# Reading a nanobody interface, one variant at a time

The target is lumazine-binding protein from Alphaproteobacteria: MTTSEHIAALTALVETYVMAMTRGDRPALERIFFGKASEVGHYEGELLWNSRDAFIAMCEDAADAETDPFWAISSVSVQGDIAMLHVENDWAGMRFDDFLTVLLHEGSWRIVSKVYRIR

The starting nanobody, numbered sequentially rather than by an antibody scheme: EVQLVESGGGLVQPGRSLTLSCAASGFISPLSIPGWYRQAPGKQRELVAAIVFRKTKYIDSVRGRFTISRDNAKNSIYLQMNSLRPEDTALYYCAREKIDYDRGDDEIYWGQGTQVTVSS

Predicted structure:
């Protein structure tokens, strides 16, 4: 794959990620996150260190069928089969900066970790 | 020990408004989900409104009429109930649900309830 093709695939991944988080779409989140992925950040002054499945459960609790969430990719860094994404998005009434670490595995980019901050 | 105290219930005519208040004493985790539940005579207790992170959620029968809000400085949550109907008659409970998403453990702290009666 060319760098341009990787950028397109990573952009599609981010769109899926933001929409699946917003809708509480467990099947989609399970597809794009590795089972051992983690989601880590500070919420209300407390460190949260979540498994993929805990993160998905939070998305299900906050599920919203109507909102069209804001999102944007601030930067992408691709090196062979690894990439780092800086994504800005709205979720559950909050504005996030996400650093997503992703790996190309079996033809698909999948998220290894999410580290976030809430603005 | 966390204690939740509801107030603001009463007897009102259909179409009128009430504001329920719930004050908490003790420390409440920021991961807790504040909510209002109600139990009508002969029915199971049901969720009415909740604040999940910074998003409010409502059951369909109250959407557009009820508004949940919180004041963290006062450690309180509120339920503004407008356009009340006889079907809203119930004992209303304040709740704080603590969820440990990794362990799947849930704890719900309940108040004693405040009665809302809507009748002509």
């Amino acid at each position: 794959m060319t760098t341009s093709e990787h950028i397109a695939a990573l952009t599609a991944l981010v769109e899926t990620y933001v929409m699946a988080m917003t809708r509480g779409d467990r099947p989609a989140l399970e597809r794009i996150f590795f089972g051992k992925a983690s989601e880590v950040g500070h919420y209300e002054g407390e460190l949260l260190w979540n498994s993929r499945d805990a993160f998905i459960a939070m998305c299900e609790d906050a599920a919203d069928a109507e909102t069209d969430p804001f999102w944007a990719i601030s930067s992408v860094s691709v090196q062979g089969d690894i990439a780092m994404l800086h994504v800005e998005n709205d979720w559950a009434g909050m504005r996030f900066d996400d650093f997503l670490t992703v790996l190309l595995h079996e033809g698909s980019w999948r998220i290894v970790s999410k580290v976030y901050r809430i603005r | 020990e966390v204690q939740l105290v509801e107030s603001g219930g009463g007897l009102v005519q259909p179409g009128r408004s009430l504001t329920l208040s719930c004050a908490a004493s003790g420390f409440i985790s920021p991961l807790s989900i504040p909510g209002w539940y109600r139990q009508a005579p002969g029915k199971q207790r049901e969720l009415v409104a909740a604040i999940v992170f910074r998003k409010t959620k409502y059951i369909d029968s109250v959407r557009g009429r009820f508004t949940i809000s919180r004041d963290n400085a006062k450690n309180s949550i509120y339920l503004q109930m407008n356009s009340l109907r006889p079907e809203d008659t119930a004992l209303y409970y304040c709740a704080r649900e603590k969820i440990d998403y990794d362990r799947g453990d849930d704890e719900i702290y309940w108040g004693q309830g405040t009665q809302v009666t809507v009748s002509s």

Every structure and binding outcome here is a computer prediction, not a measurement.

## Lys99

What does lysine in place of the nanobody's Ile99 do to affinity? It raises predicted affinity sharply. From CDR3, isoleucine only grazes the target's Asp61, whereas lysine forms a salt bridge with it, a pairing of opposite charges that probably explains the gain. The binder's Lys55 also acquires a backbone hydrogen bond to target Ala92. This variant becomes the parent sequence.

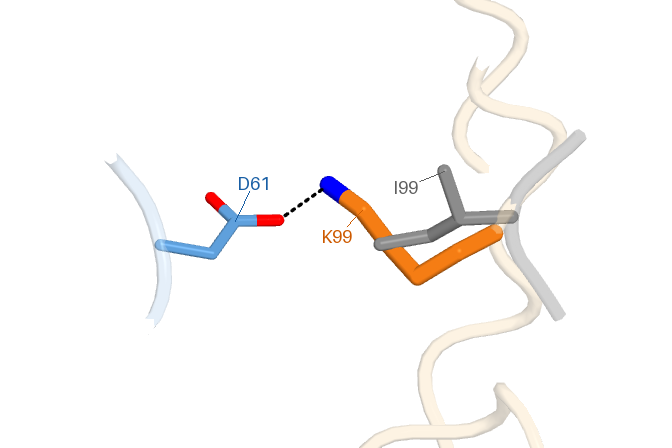
Lysine in place of Ile99 beside Asp61, with the old side chain gray, the new one orange and the target blue. The close-ups each come from a single predicted structure, whose polar contacts are dashed; the text goes by what most predictions agree on, which may be fewer bonds.

## Phe31, Phe57 and Ser99

With phenylalanine in place of both Leu31 and Lys57, and serine in place of Lys99, would the binder lose grip? Yes, its predicted grip loosens greatly, and the parent stays. No reliable pose emerges, so only the old contacts offer clues: Leu31 rests against target Tyr43, Leu48 and Met58, Lys57 bonds to the backbone of Asp61 and Ala63, and Lys99 supplies a charge that serine lacks.

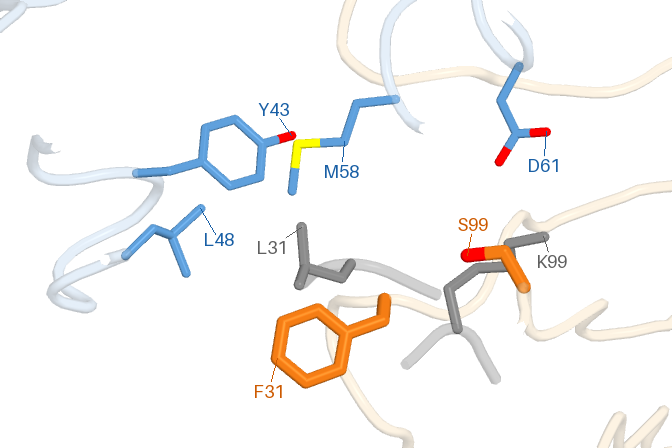
Phenylalanine in place of Leu31 and serine in place of Lys99, overlaid on the parent's pose near target Tyr43, Leu48, Met58 and Asp61.

## Lys52 and His55

Would lysine in place of Val52 and histidine in place of Lys55 be worth keeping? No, predicted binding declines steeply, and the binder cannot be placed with confidence. In the parent's CDR2, Val52 sits against target Asp61 and Ala62, while Lys55 pairs with Asp64. A long lysine may not fit valine's space, and a mostly neutral histidine would probably weaken the pairing.

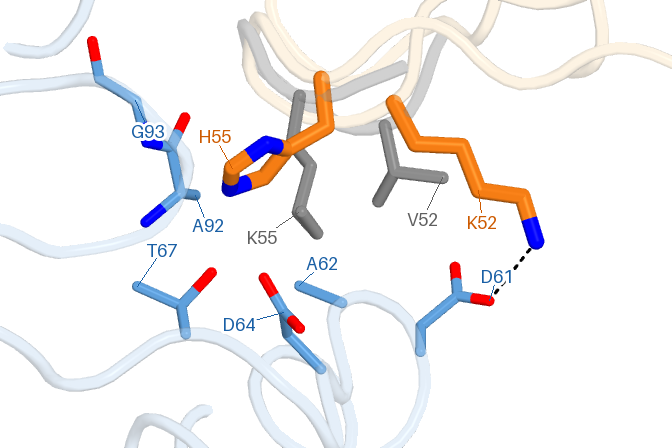
Lysine in place of Val52 and histidine in place of Lys55, near target Asp61, Ala62, Asp64 and Ala92.

## Ser30 and Ile99

Which way does binding move with serine in place of Pro30 and isoleucine in place of Lys99? Far downward, the model predicts. Ser30 in CDR1 keeps proline's contacts with target Tyr43 and Glu44 and hydrogen-bonds to Glu46, but Ile99 gives up the salt bridge to Asp61. That loss plausibly outweighs any benefit from the new bond, and neither mutation is kept.

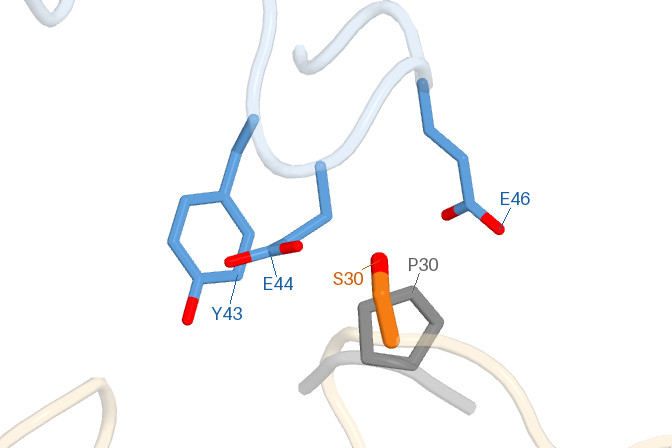
Serine in place of Pro30, beside target Tyr43, Glu44 and Glu46.

## Thr57 and Lys101

Threonine in place of Lys57, with lysine in place of Tyr101: good idea or bad? Bad for predicted binding, which drops far below the parent's. Tyr101 in CDR3 lies along the target's helical Ala54, Ala57, Met58 and Asp61, hydrogen-bonding to the last. Neither new residue holds a stable contact, so that packing disappears along with Lys57's bonds to the target backbone. Binder Leu31 also leaves Met58.

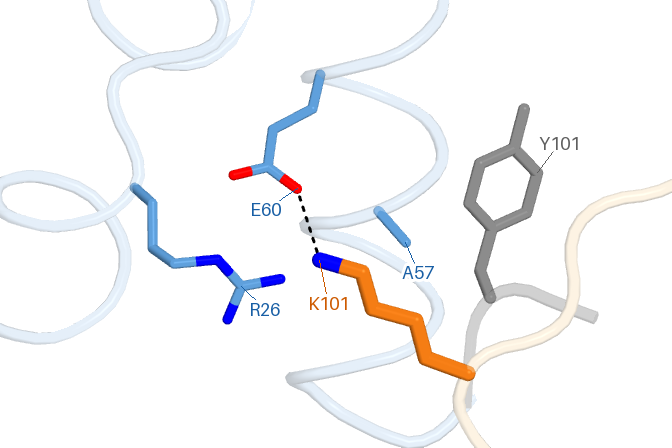
Lysine in place of Tyr101, with the parent overlaid on the new pose near target Arg26, Ala57 and Glu60.

## Ile52 and Phe101

Do isoleucine in place of Val52 and phenylalanine in place of Tyr101 strengthen or weaken the complex? They weaken the modelled complex severely, leaving no trustworthy pose, and are set aside. Both look conservative, yet both alter residues touching target Asp61. The added bulk at 52 or the missing hydroxyl at 101 could be responsible.

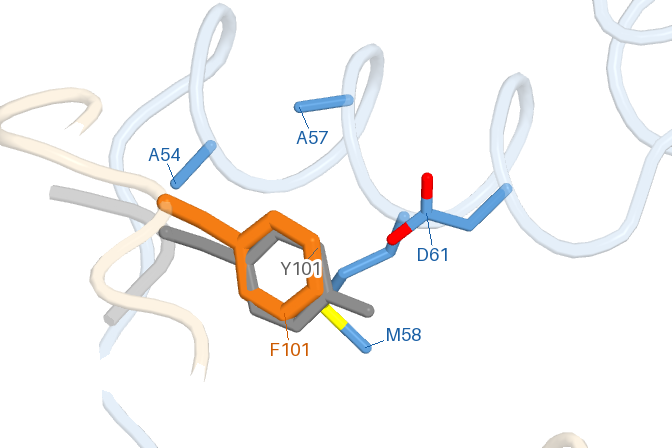
Phenylalanine in place of Tyr101, beside target Ala54, Ala57, Met58 and Asp61.

## His30 and Ser106

What do histidine in place of Pro30 and serine in place of Asp106 do to affinity? They raise it in the prediction, giving a new parent sequence. The contacts do not explain why: His30 still meets target Tyr43 and Glu44 but no longer Glu46, and position 106 in CDR3 has no lasting target contact before or after.

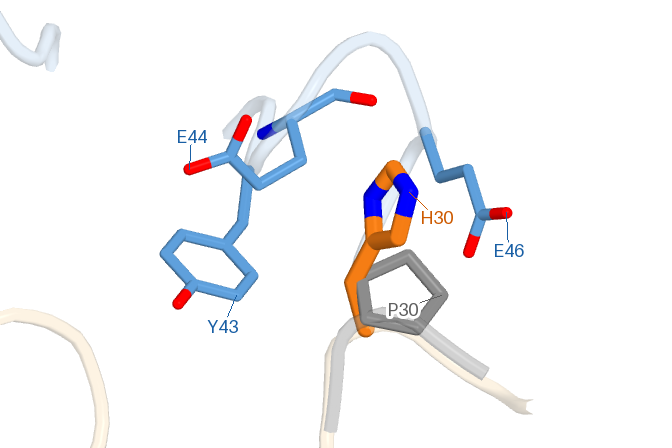
Histidine in place of Pro30, beside target Tyr43, Glu44 and Glu46.

## Thr29, Pro30 and Glu102

Would the binder lose grip with threonine in place of Ser29, proline in place of His30 and glutamate in place of Asp102? No, its computed grip tightens, and all three join the parent sequence.

Asp102 in CDR3 only brushes target Ser51 and Ala54. Glutamate, one carbon longer, hydrogen-bonds to both the backbone and side chain of Ser51 and rests against Ala54. Pro30 regains target Glu46, while position 29 still makes no steady contact. The extra reach is a plausible cause, though the three effects cannot be separated.

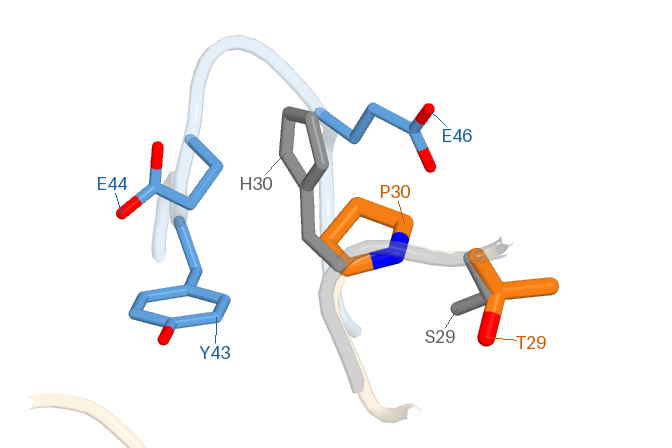
Proline in place of His30 and threonine in place of Ser29, near target Tyr43, Glu44 and Glu46.

## Val53 and Lys101

Are valine in place of Phe53 and lysine in place of Tyr101 worth adopting? No, expected binding falls heavily, with no dependable pose. Phe53 in CDR2 nestles among target Tyr43, Met58, Ala62, Trp91, Ala92 and Met94, a largely hydrophobic patch that valine is probably too small to cover. Losing the ring at 101 as well likely compounds the damage.

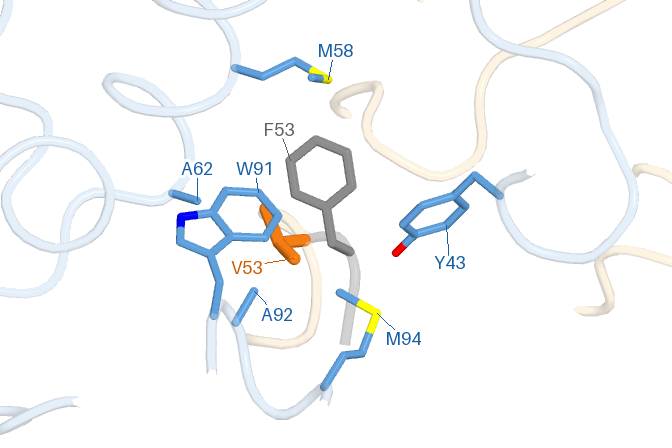
Valine in place of Phe53, among target Tyr43, Met58, Ala62, Trp91, Ala92 and Met94.

## Lys30, Ala54 and Val101

Where does binding go with lysine in place of Pro30, alanine in place of Arg54 and valine in place of Tyr101? Steeply downward in the prediction, so the parent stands. The pose is too uncertain to read, but alanine cannot reproduce the salt bridge from Arg54 in CDR2 to target Glu44. The packing supplied by the binder's Pro30 and Tyr101 is also at risk.

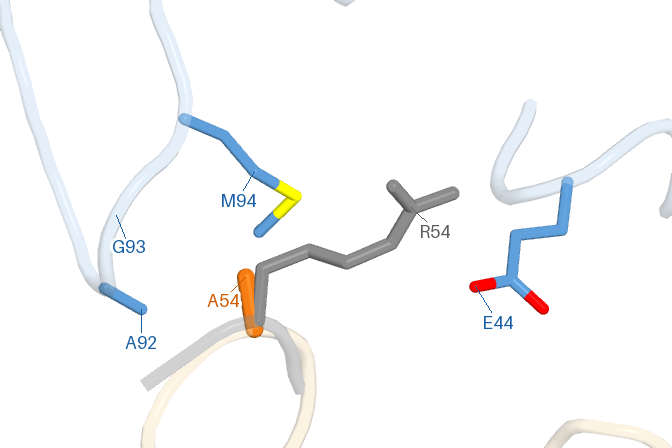
Alanine in place of Arg54, near target Glu44, Ala92, Gly93 and Met94.

## Phe31, Leu55 and Val101

Is it a good idea to put phenylalanine in place of Leu31, leucine in place of Lys55 and valine in place of Tyr101? Not for predicted binding, which ends up far below the parent's. Phe31 trades target Tyr43 for Asn50, uncharged Leu55 loses the salt bridge to Asp64, and Val101 leaves the target helix to skim Ser51. Several binder neighbours lose contacts too, so the harm may be shared.

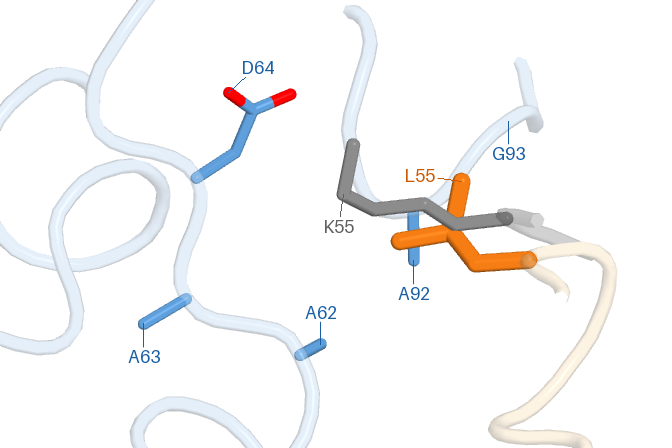
Leucine in place of Lys55, near target Ala62, Asp64 and Ala92.

## Val101

Does valine in place of Tyr101, by itself, strengthen or weaken the complex? It greatly weakens the predicted complex and is not kept. The short side chain scarcely reaches target Ala54 and cannot hydrogen-bond to Asp61. Elsewhere, binder Leu31 loses target Tyr43, Arg54 loses its salt bridge, and Glu102 loses its bond to the Ser51 backbone. The tyrosine thus seems to steady all three loops on the target.

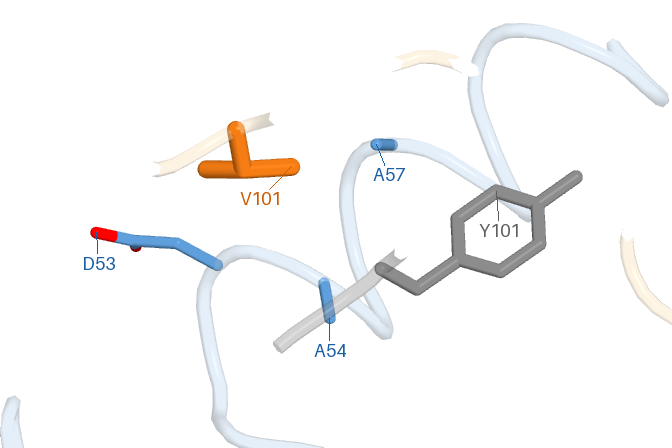
Valine in place of Tyr101, with the parent overlaid on the new pose near target Asp53, Ala54 and Ala57.

## Ala30 and Tyr54

What happens to affinity with alanine in place of Pro30 and tyrosine in place of Arg54? Predicted affinity stays about the same, and the parent is retained. Ala30 keeps target Tyr43 and Glu44 but drops Glu46. Tyr54 exchanges the salt bridge to Glu44 for a hydrogen bond, preserves the backbone bond to Ala92 and the packing against Gly93 and Met94, and also touches Tyr43. These gains and losses may roughly cancel.

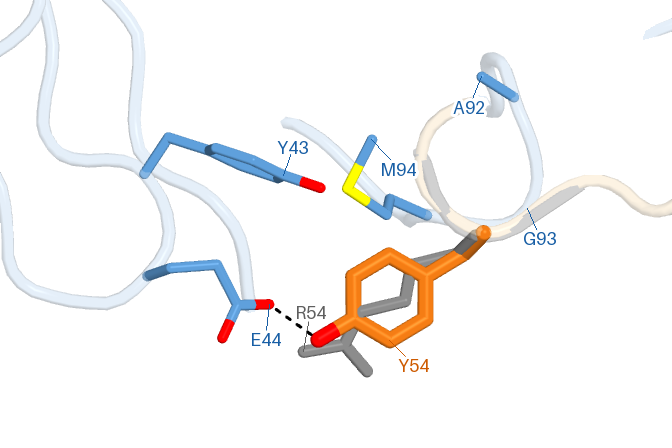
Tyrosine in place of Arg54, near target Tyr43, Glu44, Ala92, Gly93 and Met94.

## Ile99

Would isoleucine in place of Lys99, alone, loosen the binder's grip? Yes, the modelled grip is plainly looser, so lysine stays. The salt bridge to target Asp61 dwindles to a glancing touch, and in CDR1, Leu31 and Ile33 lose contact with target Met58 and Asp61 respectively. This supports the inference that a positive charge suits this position.

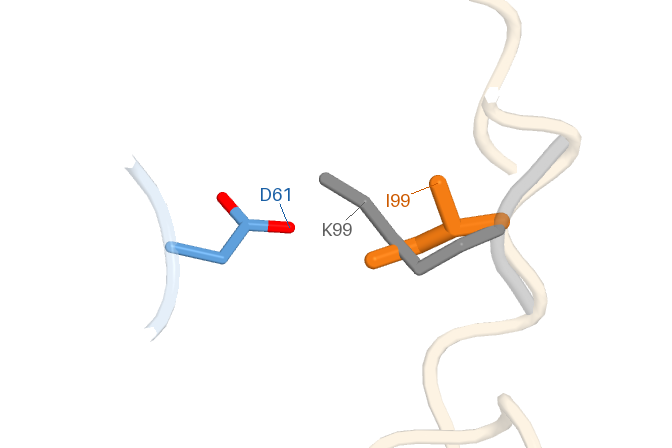
Isoleucine in place of Lys99, beside target Asp61.

## Thr52 and Phe101

Would threonine in place of Val52 and phenylalanine in place of Tyr101 be worth carrying forward? No, computed binding declines sharply. Polar Thr52 loses valine's contacts with target Asp61 and Ala62, while Phe101 still covers the helix but lacks the hydrogen bond. The pose shifts: binder Pro30 disengages as Phe27 and Thr29 meet target Glu44. A ring at 101 is apparently not enough here, although either mutation could be at fault.

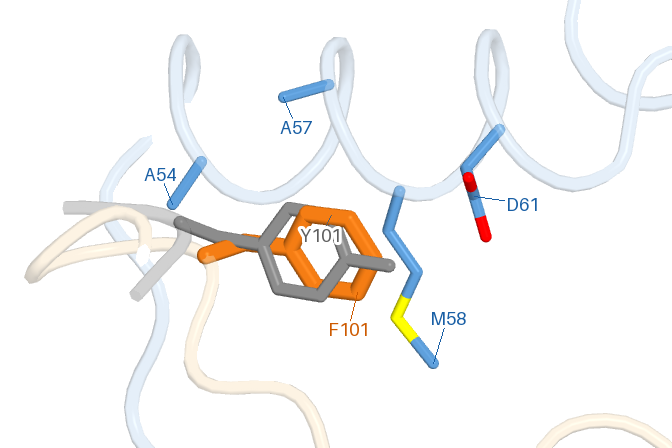
Phenylalanine in place of Tyr101, beside target Ala54, Ala57, Met58 and Asp61.

## Asn33, Arg55 and Leu101

In which direction do asparagine in place of Ile33, arginine in place of Lys55 and leucine in place of Tyr101 move binding? A long way down from the parent, by prediction. Arg55 retains the salt bridge to target Asp64, though not the backbone bond to Ala92. Asn33 hardly reaches target Asp61, and Leu101 touches only Ala54 and Met58. Asp61 therefore loses partners just as the binder's Glu97 comes close, which may add repulsion.

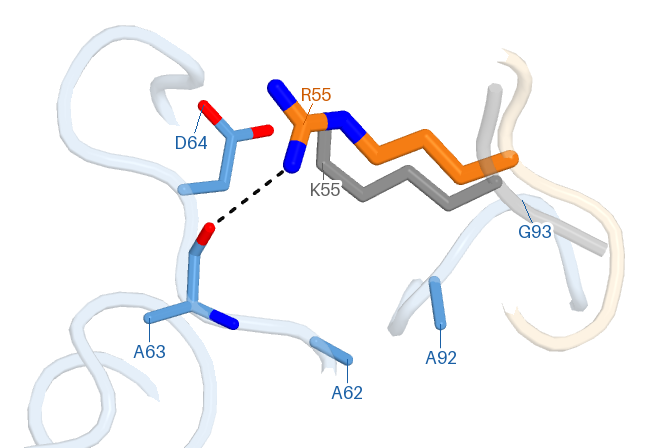
Arginine in place of Lys55, near target Ala63, Asp64 and Ala92.

## What this target wants from a binder

The best design overall carries Thr29, Lys99, Glu102 and Ser106, and is predicted to bind far better than the start, with a confidently modelled interface: EVQLVESGGGLVQPGRSLTLSCAASGFITPLSIPGWYRQAPGKQRELVAAIVFRKTKYIDSVRGRFTISRDNAKNSIYLQMNSLRPEDTALYYCAREKKDYERGDSEIYWGQGTQVTVSS

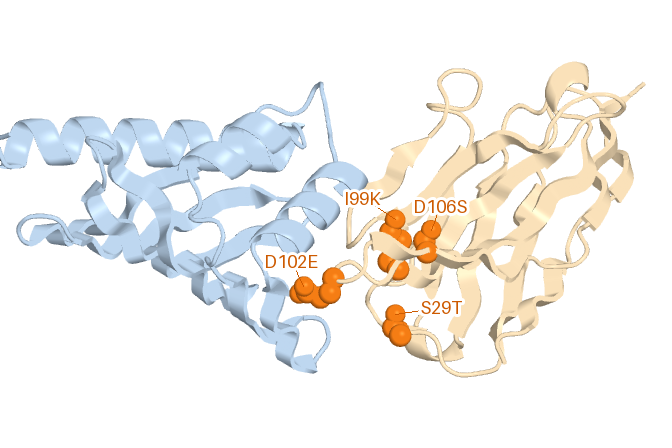
The final complex, with the target pale blue, the binder pale orange and side chains that differ from the start as orange spheres.

The predictions favor two aromatic anchors on the binder: Phe53 on the hydrophobic patch around target Met58 and Trp91, and Tyr101 along the helix with its hydroxyl bonded to Asp61. Every variant replacing either fares far worse, although only valine at 101 is tested alone.

Around target Asp61, they favor a positive Lys99, with compact hydrophobic Val52 and Ile33 alongside and Lys57 bonding to the backbone. Farther out, Leu31 supplies hydrophobic packing, Lys55 pairs with target Asp64, and the long Glu102 reaches target Ser51. Except for Lys99, these preferences rest on combined mutations. Binder positions 30 and 54 appear more tolerant when contact with the target's Tyr43, Glu44 and Ala92 backbone survives.

The predictions argue against shrinking the aromatic anchors, removing the positive charges facing Asp61 and Asp64, and assuming that conservative mutations near Asp61 are harmless.